Researcher: The binder covers a patch of helices and strand on a universal stress protein from the Terrabacteria group.

The target sequence is: MSEMSPKEFKHILVGVDDSDDAQLAFRYAINRAKSDGAKLTIVSILEQDNMNVYEAMSKDFVHGQRKDLEEHVQQYQKLARDFGVTDVNAVVDEGDPGETIVKTVIPALKPDLLVIGSVAKHGVRKYFGSQAAYMAKHAPISVLVIR

The starting binder, a nanobody, is: QLQLVETGGGLVKPGGSLRLSCVVSGFSISTKYMAWVRQAPGKELEWVSSIDGGDGTTYYEDSVKGRFTISTDNAKNTLYLQMSSLKPEDTAVYYCARSFGPSPDLVFAHWGQGTQVTVSS

The two are predicted to dock like this:
């Protein structure tokens, strides 16, 4: 009897933020990367839409926020390495998360799996978040949405 | 719509100088890491230099330190590479690129078409 095996992934891209679903997505991604022997890239996107207009126009404020986010994703990178993922990278960018990941990050990194959380932290588990829906619909690779 | 256009390449004698320019449209370099990358004939891509457009911090590959200077003019959305004390081994196509970080573990989001630099007597 032949064994039917699921697809093994070579390069997993995981989107992280502070939401509970993103934390679940991260835990899944590091387990999958270790199991498949895959490269893992951790990405976080600085959303300028969460800034007031004066902050978004301030070069120094935006630059400071990017630097803080870079340090934050480096902590995820360390966690992944401590877990046993040997080939792990971390990147940040700015803009709309779904559009930036689909149009900029994925074409540059050429992952074969995107792992993301489904919804915001509180009370919205009953429907797909707009960012997750966009990425699931438009990404040209396999997308795994963790609830 | 997004474009990175390199100019300023050419033929120069050893010891000479060139200034490369990269005009960027479609995004602001003032919030990005920008880089110069080169490819010599028959060789792999080699990172040359990076700059953080936000604070002006510069990074250089060891073989070009002291000879090359990366800079930006954020008002013109333009990246520069001032090359001096050029050597035959600097012969390459030079690309302007937007990167996700400053280091030689480079992943590049967007690329220009390149400009040829030839250092020959």
């Amino acid at each position: 009897m032949s064994e039917m095996s699921p697809k093994e992934f070579k390069h997993i891209l995981v989107g992280v933020d502070d939401s509970d679903d993103a934390q679940l997505a991260f835990r899944y991604a590091i387990n999958r990367a270790k199991s498949d022997g895959a490269k893992l890239t951790i990405v976080s996107i600085l959303e300028q839409d969460n800034m007031n207009v004066y902050e978004a126009m301030s070069k120094d404020f935006v630059h400071g926020q990017r630097k803080d986010l870079e340090e934050h994703v480096q902590q995820y990178q360390k966690l992944a390495r401590d877990f046993g993922v040997t080939d792990v990278n971390a990147v940040v960018d700015e803009g709309d998360p779904g559009e930036t990941i689909v149009k900029t990050v994925i074409p540059a990194l050429k992952p074969d799996l995107l792992v993301i959380g489904s919804v915001a932290k509180h009370g919205v588990r009953k429907y797909f978040g707009s960012q997750a829906a966009y990425m699931a619909k438009h990404a040209p690779i396999s997308v795994l949405v963790i609830r | 719509q997004l474009q990175l256009v390199e100019t300023g390449g050419g033929l120069v004698k050893p010891g000479g100088s060139l200034r490369l320019s990269c005009v960027v449209s479609g995004f602001s370099i003032s919030t990005k890491y920008m880089a110069w990358v080169r490819q010599a004939p028959g060789k792999e891509l080699e990172w040359v230099s990076s700059i953080d457009g936000g604070d002006g911090t510069t990074y250089y590959e060891d073989s070009v330190k002291g000879r090359f200077t990366i800079s930006t003019d954020n008002a013109k959305n333009t990246l520069y590479l001032q090359m001096s004390s050029l050597k035959p081994e600097d012969t390459a196509v030079y690309y302007c690129a937007r990167s996700f970080g400053p280091s030689p573990d480079l992943v590049f989001a967007h690329w220009g078409q390149g400009t040829q630099v030839t250092v020959s007597s």

How do they meet?

Modeller: Numbering each chain sequentially, without an antibody scheme, the binder's CDR1 and CDR2 loops meet the target helix carrying K59 and R66. CDR3 lies over the target strand around D93 and the helix from T104 to L109. All structures and binding outcomes here are computer predictions, not measurements.

Researcher: Binder G54 grazes target H63, and binder R98 forms a salt bridge with target D93. Is G54K/R98S an improvement or a regression?

Modeller: A large predicted regression, with no reliable pose. Losing the bridge may be responsible, though lysine could also sit poorly beside the positively charged target helix. The starting design remains our template, meaning the best so far.

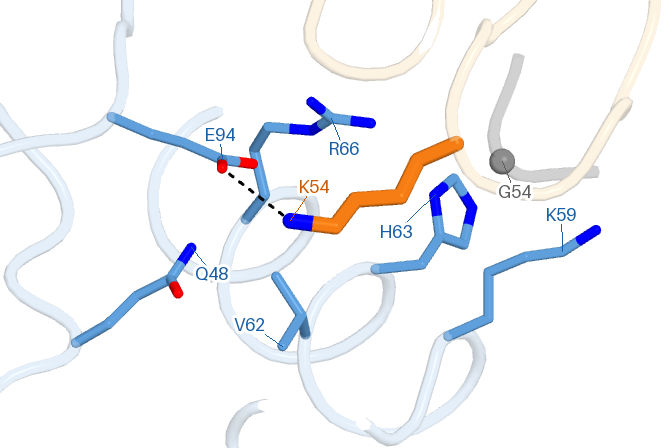
G54K near target H63 and R66, with the old side chain gray, the new one orange and target residues blue. Throughout, dashed lines are the polar contacts of just the one model drawn; the description keeps to bonds found in a majority of the models.

Researcher: In CDR1, S30 rests against target K59. Does the S30L variant bind more tightly?

Modeller: Yes, it is predicted to, and it becomes the template. L30 meets the same lysine, and its larger nonpolar side chain may cover that residue's hydrocarbon stem better.

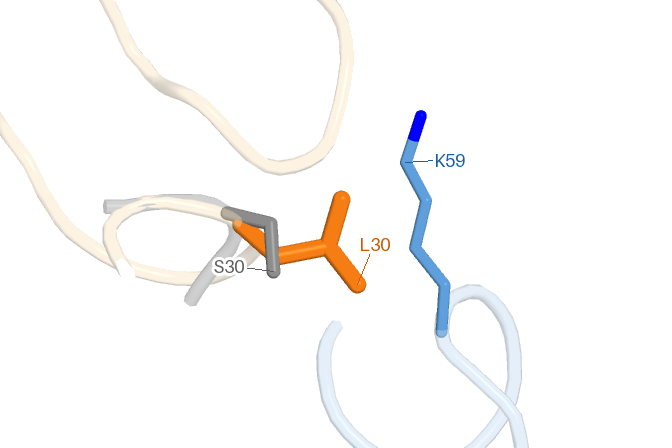
S30L beside target K59.

Researcher: G101 in CDR3 has no stable contact with the target. Does binding drop with G101L?

Modeller: Yes, predicted binding drops, so the template stands. L101 only brushes target A90, perhaps too little return for giving up glycine's flexibility.

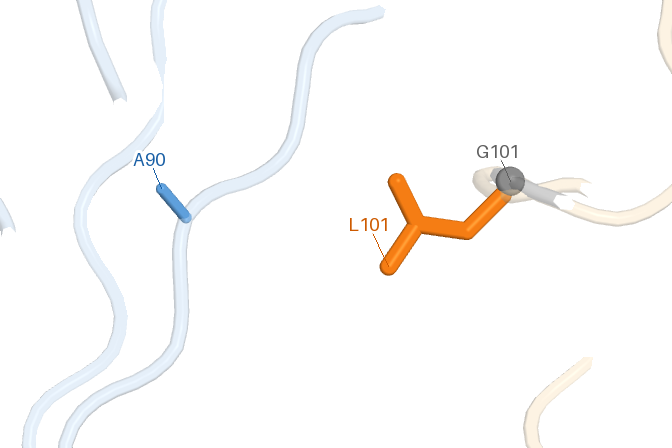
G101L with target A90.

Researcher: Its neighbour P102 also lacks a lasting contact. Does G101L/P102L undermine what the template does well?

Modeller: No, it builds on it in the prediction, and both leucines join the template. Each forms a backbone-to-backbone hydrogen bond with target V92 and packs against it. L101 also reaches target R66 and D93, although binder Y33 loses its hydrogen bonds to the helix. Since G101L alone hurts, removing proline, which restricts the backbone and lacks an amide hydrogen, may let the loop pair with the strand. P102L alone is untested.

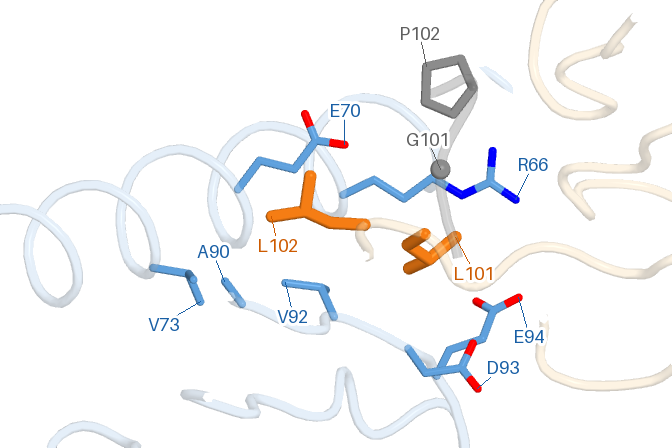
G101L/P102L near target R66, V92 and D93, with the old binder overlaid on the new pose.

Researcher: With both leucines holding target V92, will L101S/L102A let the binder engage more strongly?

Modeller: No, less strongly, as modelled. Neither replacement keeps a steady contact. The backbone bonds go too, suggesting that they need larger side chains to seat the loop.

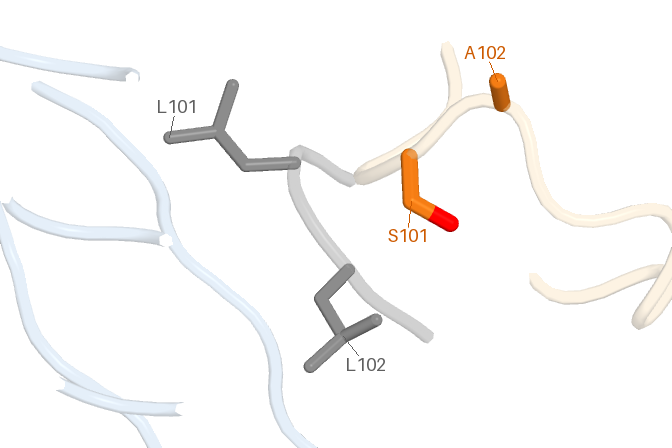
L101S/L102A, with the old binder overlaid on the new pose.

Researcher: L101G/L102A replaces those same leucines on target V92. Is that an improvement or a regression?

Modeller: A predicted regression. Both positions again let go of the strand, so glycine's flexibility seems no substitute for nonpolar packing.

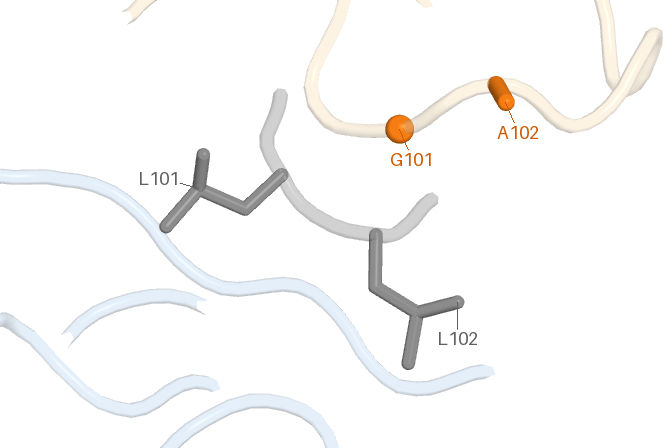
L101G/L102A, with the old binder superimposed on the new pose.

Researcher: K32 in CDR1 forms a salt bridge with target E94, while binder L102 holds target V92. Does K32N/L102F bind more tightly?

Modeller: No, computed binding is weaker. F102 keeps the backbone bond and adds packing against target E70, V73 and A90, but N32 makes no stable contact, and binder T31 loses its backbone bond to target R66. The lost charge pair may outweigh the added packing, though the mutations' effects cannot be separated.

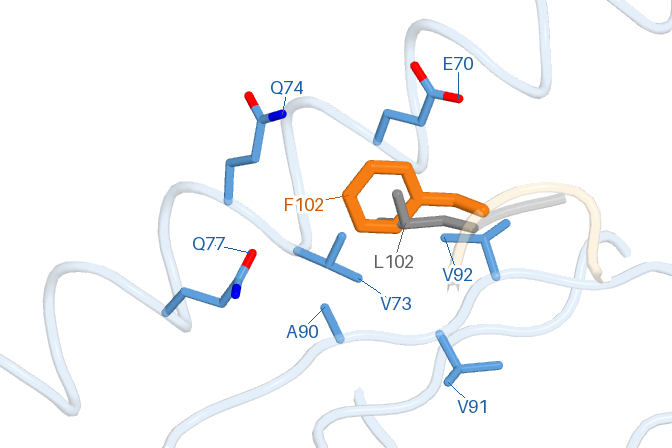
L102F among target E70, V73, A90 and V92.

Researcher: R98D reverses the CDR3 charge that pairs with target D93. Does binding drop?

Modeller: Yes, predicted binding drops sharply, and no dependable pose emerges. This mutation isolates the position: aspartate probably turns attraction to the target's carboxylate into repulsion.

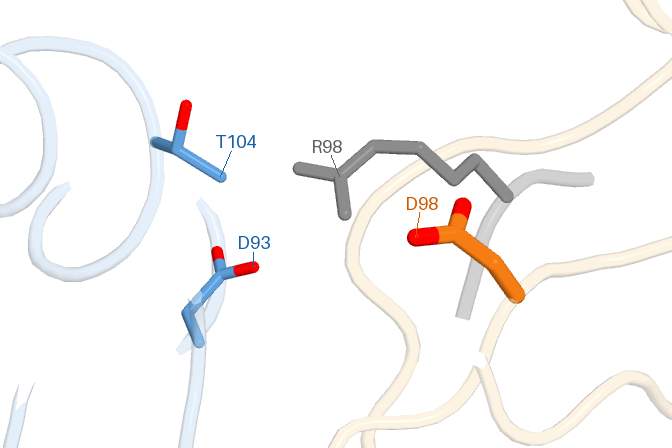
R98D with target D93 and T104.

Researcher: F100 in CDR3 nestles among target V91, D93, T104, V105 and A108. Does F100K undermine the template?

Modeller: Yes, severely, according to the prediction, which cannot place the binder with confidence. A flexible, charged lysine presumably suits this largely nonpolar site much less than a flat hydrophobic ring does.

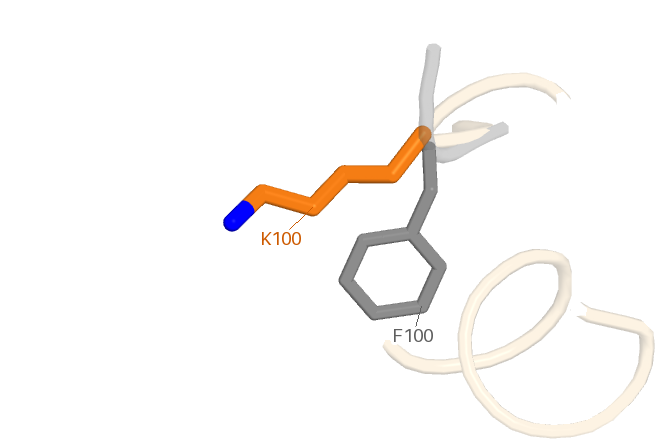
F100K, with the old binder overlaid on the new pose.

Researcher: Binder T31 hydrogen-bonds through its backbone to target R66, and binder S103 skims target A90 and V91. Will T31I/S103F engage the target more strongly?

Modeller: No, it is expected to engage less strongly. I31 keeps that bond and packs against target V62, but F103 finds no steady partner, and binder L101 loses its hold on target R66 and V92. Either mutation might be pulling CDR3 out of line with the strand.

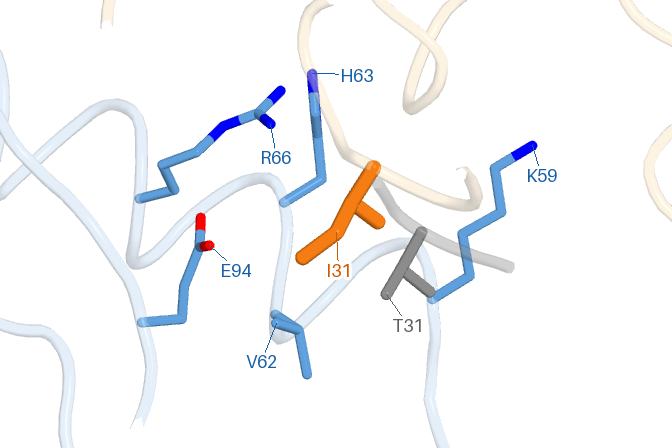
T31I near target V62 and R66.

Researcher: Binder L101 lies against target R66, V92 and D93, while H110 in CDR3 just reaches target T104. Is L101Y/H110S an improvement or a regression?

Modeller: Neither; it is predicted to perform on par, so the template stays. Y101 preserves the packing and backbone bond and adds a hydrogen bond to target E94. Meanwhile, binder K32 loses its bridge to that glutamate, and S110 has no lasting contact. The gains and losses may cancel.

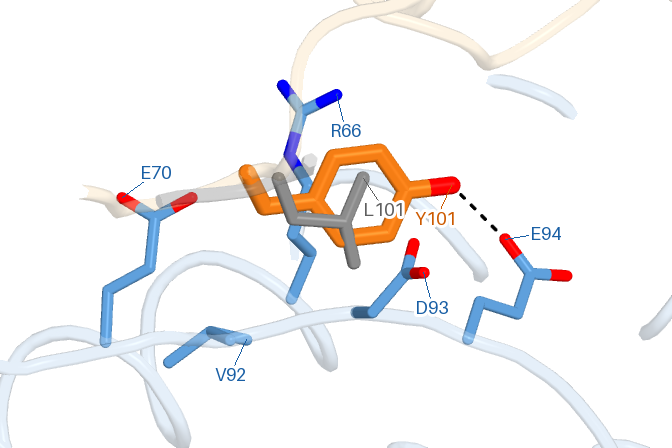
L101Y with target R66, V92, D93 and E94.

Researcher: Binder F100 sits between the target's strand and helix, and binder A109 grazes target T104. Does F100M/A109H bind more tightly?

Modeller: No, predicted binding is far weaker, without a trustworthy pose. Methionine is nonpolar but may lack the shape this site needs. The bulkier histidine could also contribute.

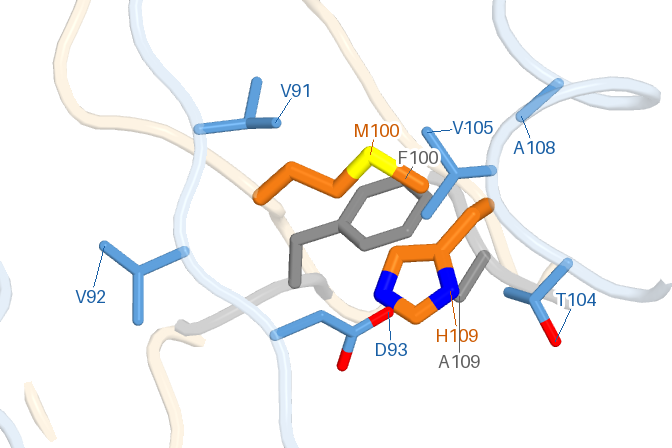
F100M/A109H near target V91, T104, V105 and A108.

Researcher: V107 in CDR3 leans on target L109. Does binding drop with V107T?

Modeller: No, it holds steady in the prediction, and the template keeps valine. Threonine makes the same contact, probably because it has a similar branched shape despite its hydroxyl.

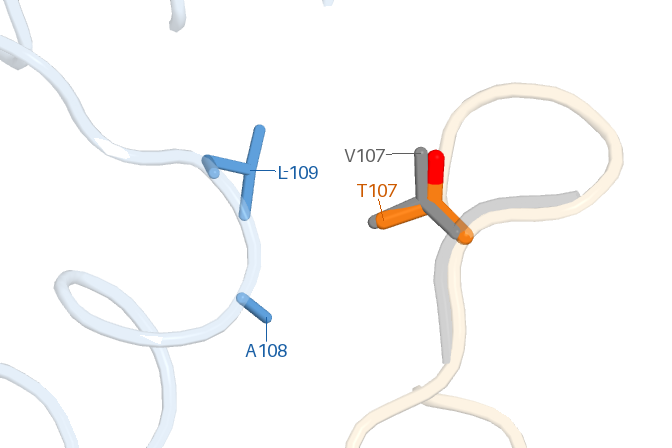
V107T beside target A108 and L109.

Researcher: Binder L102 pairs with target V92, and binder F108 lightly touches target A108. Does L102A/F108I undermine the template?

Modeller: Yes, modelled binding suffers. I108 still makes only a glancing contact, while A102 leaves the strand and even the unchanged binder L101 loses target V92. That suggests position 102 supports its neighbour, although F108I may share the blame.

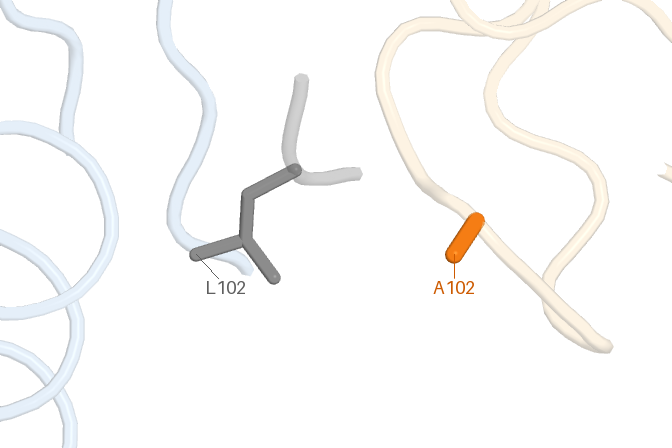
L102A, with the old binder superimposed on the new pose.

Researcher: D52 in CDR2 forms a salt bridge with target R66, as binder R98 does with target D93. Will D52R/R98I let the binder engage more strongly?

Modeller: No, far less strongly by prediction, with no convincing pose. Neither replacement can make the original charge pair, and R52 may repel target R66. The cost of D52R alone is unknown.

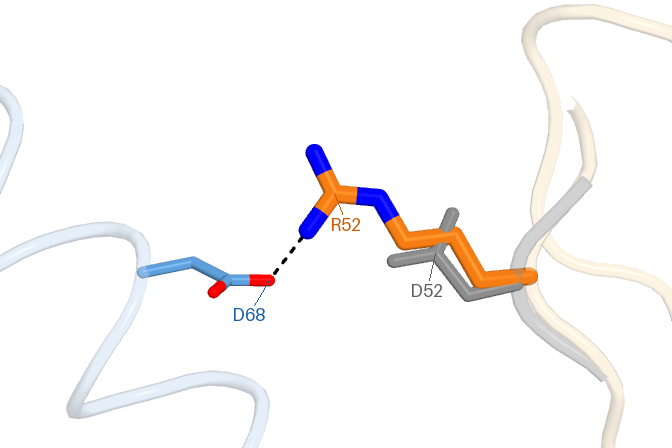
D52R near target D68, with the old binder overlaid on the new pose.

Researcher: F100Y adds a hydroxyl to the ring packed against target V91, D93, T104, V105 and A108. Is it an improvement or a regression?

Modeller: A large predicted regression, and the pose shifts. Y100 hydrogen-bonds to target D93 and trades target T104, V105 and A108 for V92 and L109. Binder L101 loses its backbone bond to the strand. Accommodating the hydroxyl seems to displace the ring and the loop with it.

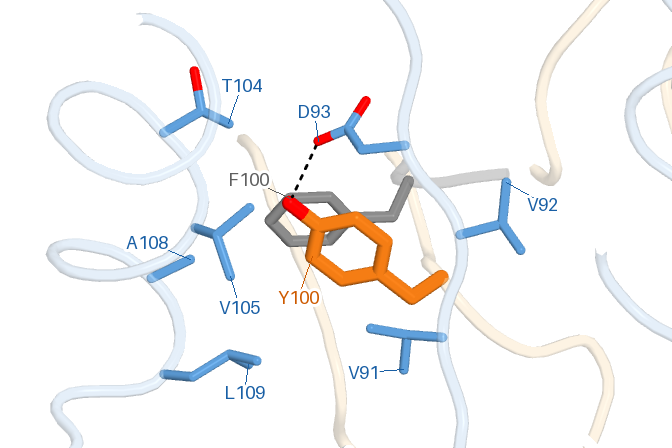
F100Y among target V91, D93, T104, V105 and L109.

Researcher: Which design comes out best overall?

Modeller: S30L/G101L/P102L, which is predicted to bind far better than the start, with moderate confidence in its interface.

Its sequence is: QLQLVETGGGLVKPGGSLRLSCVVSGFSILTKYMAWVRQAPGKELEWVSSIDGGDGTTYYEDSVKGRFTISTDNAKNTLYLQMSSLKPEDTAVYYCARSFLLSPDLVFAHWGQGTQVTVSS

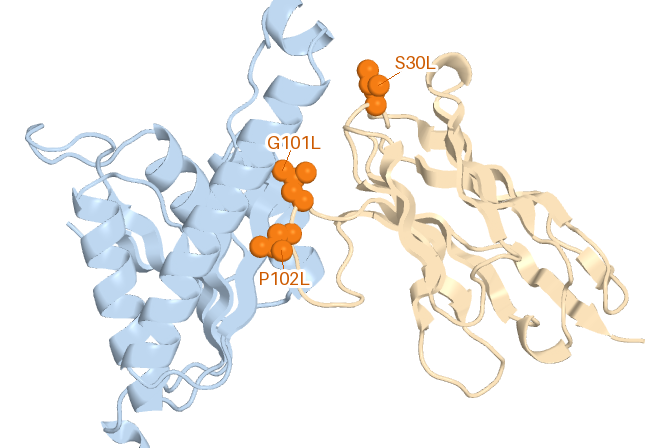
The final complex, with the target pale blue, the binder pale orange and side chains that differ from the start as orange spheres.

Researcher: What does this target want from a binder?

Modeller: The predictions favor a CDR3 anchored by arginine at 98, opposite target D93, and phenylalanine at 100, between strand and helix. They also favor substantial side chains at binder 101 and 102, whose backbones pair with target V92. Leucines together serve well, and tyrosine appears tolerable at 101.

Around that core, binder K32 and D52 complement target E94 and R66, though neither is tested alone. Leucine is preferred to serine at binder 30, despite not being among the final design's steady contacts, and binder 107 accepts valine or threonine.

The predictions argue against removing the positive charge at binder 98, putting a charge or hydroxyl at 100, or shrinking the leucine pair. Extra contacts elsewhere bring no predicted gain in designs that give up a salt bridge or loosen the pairing with the strand.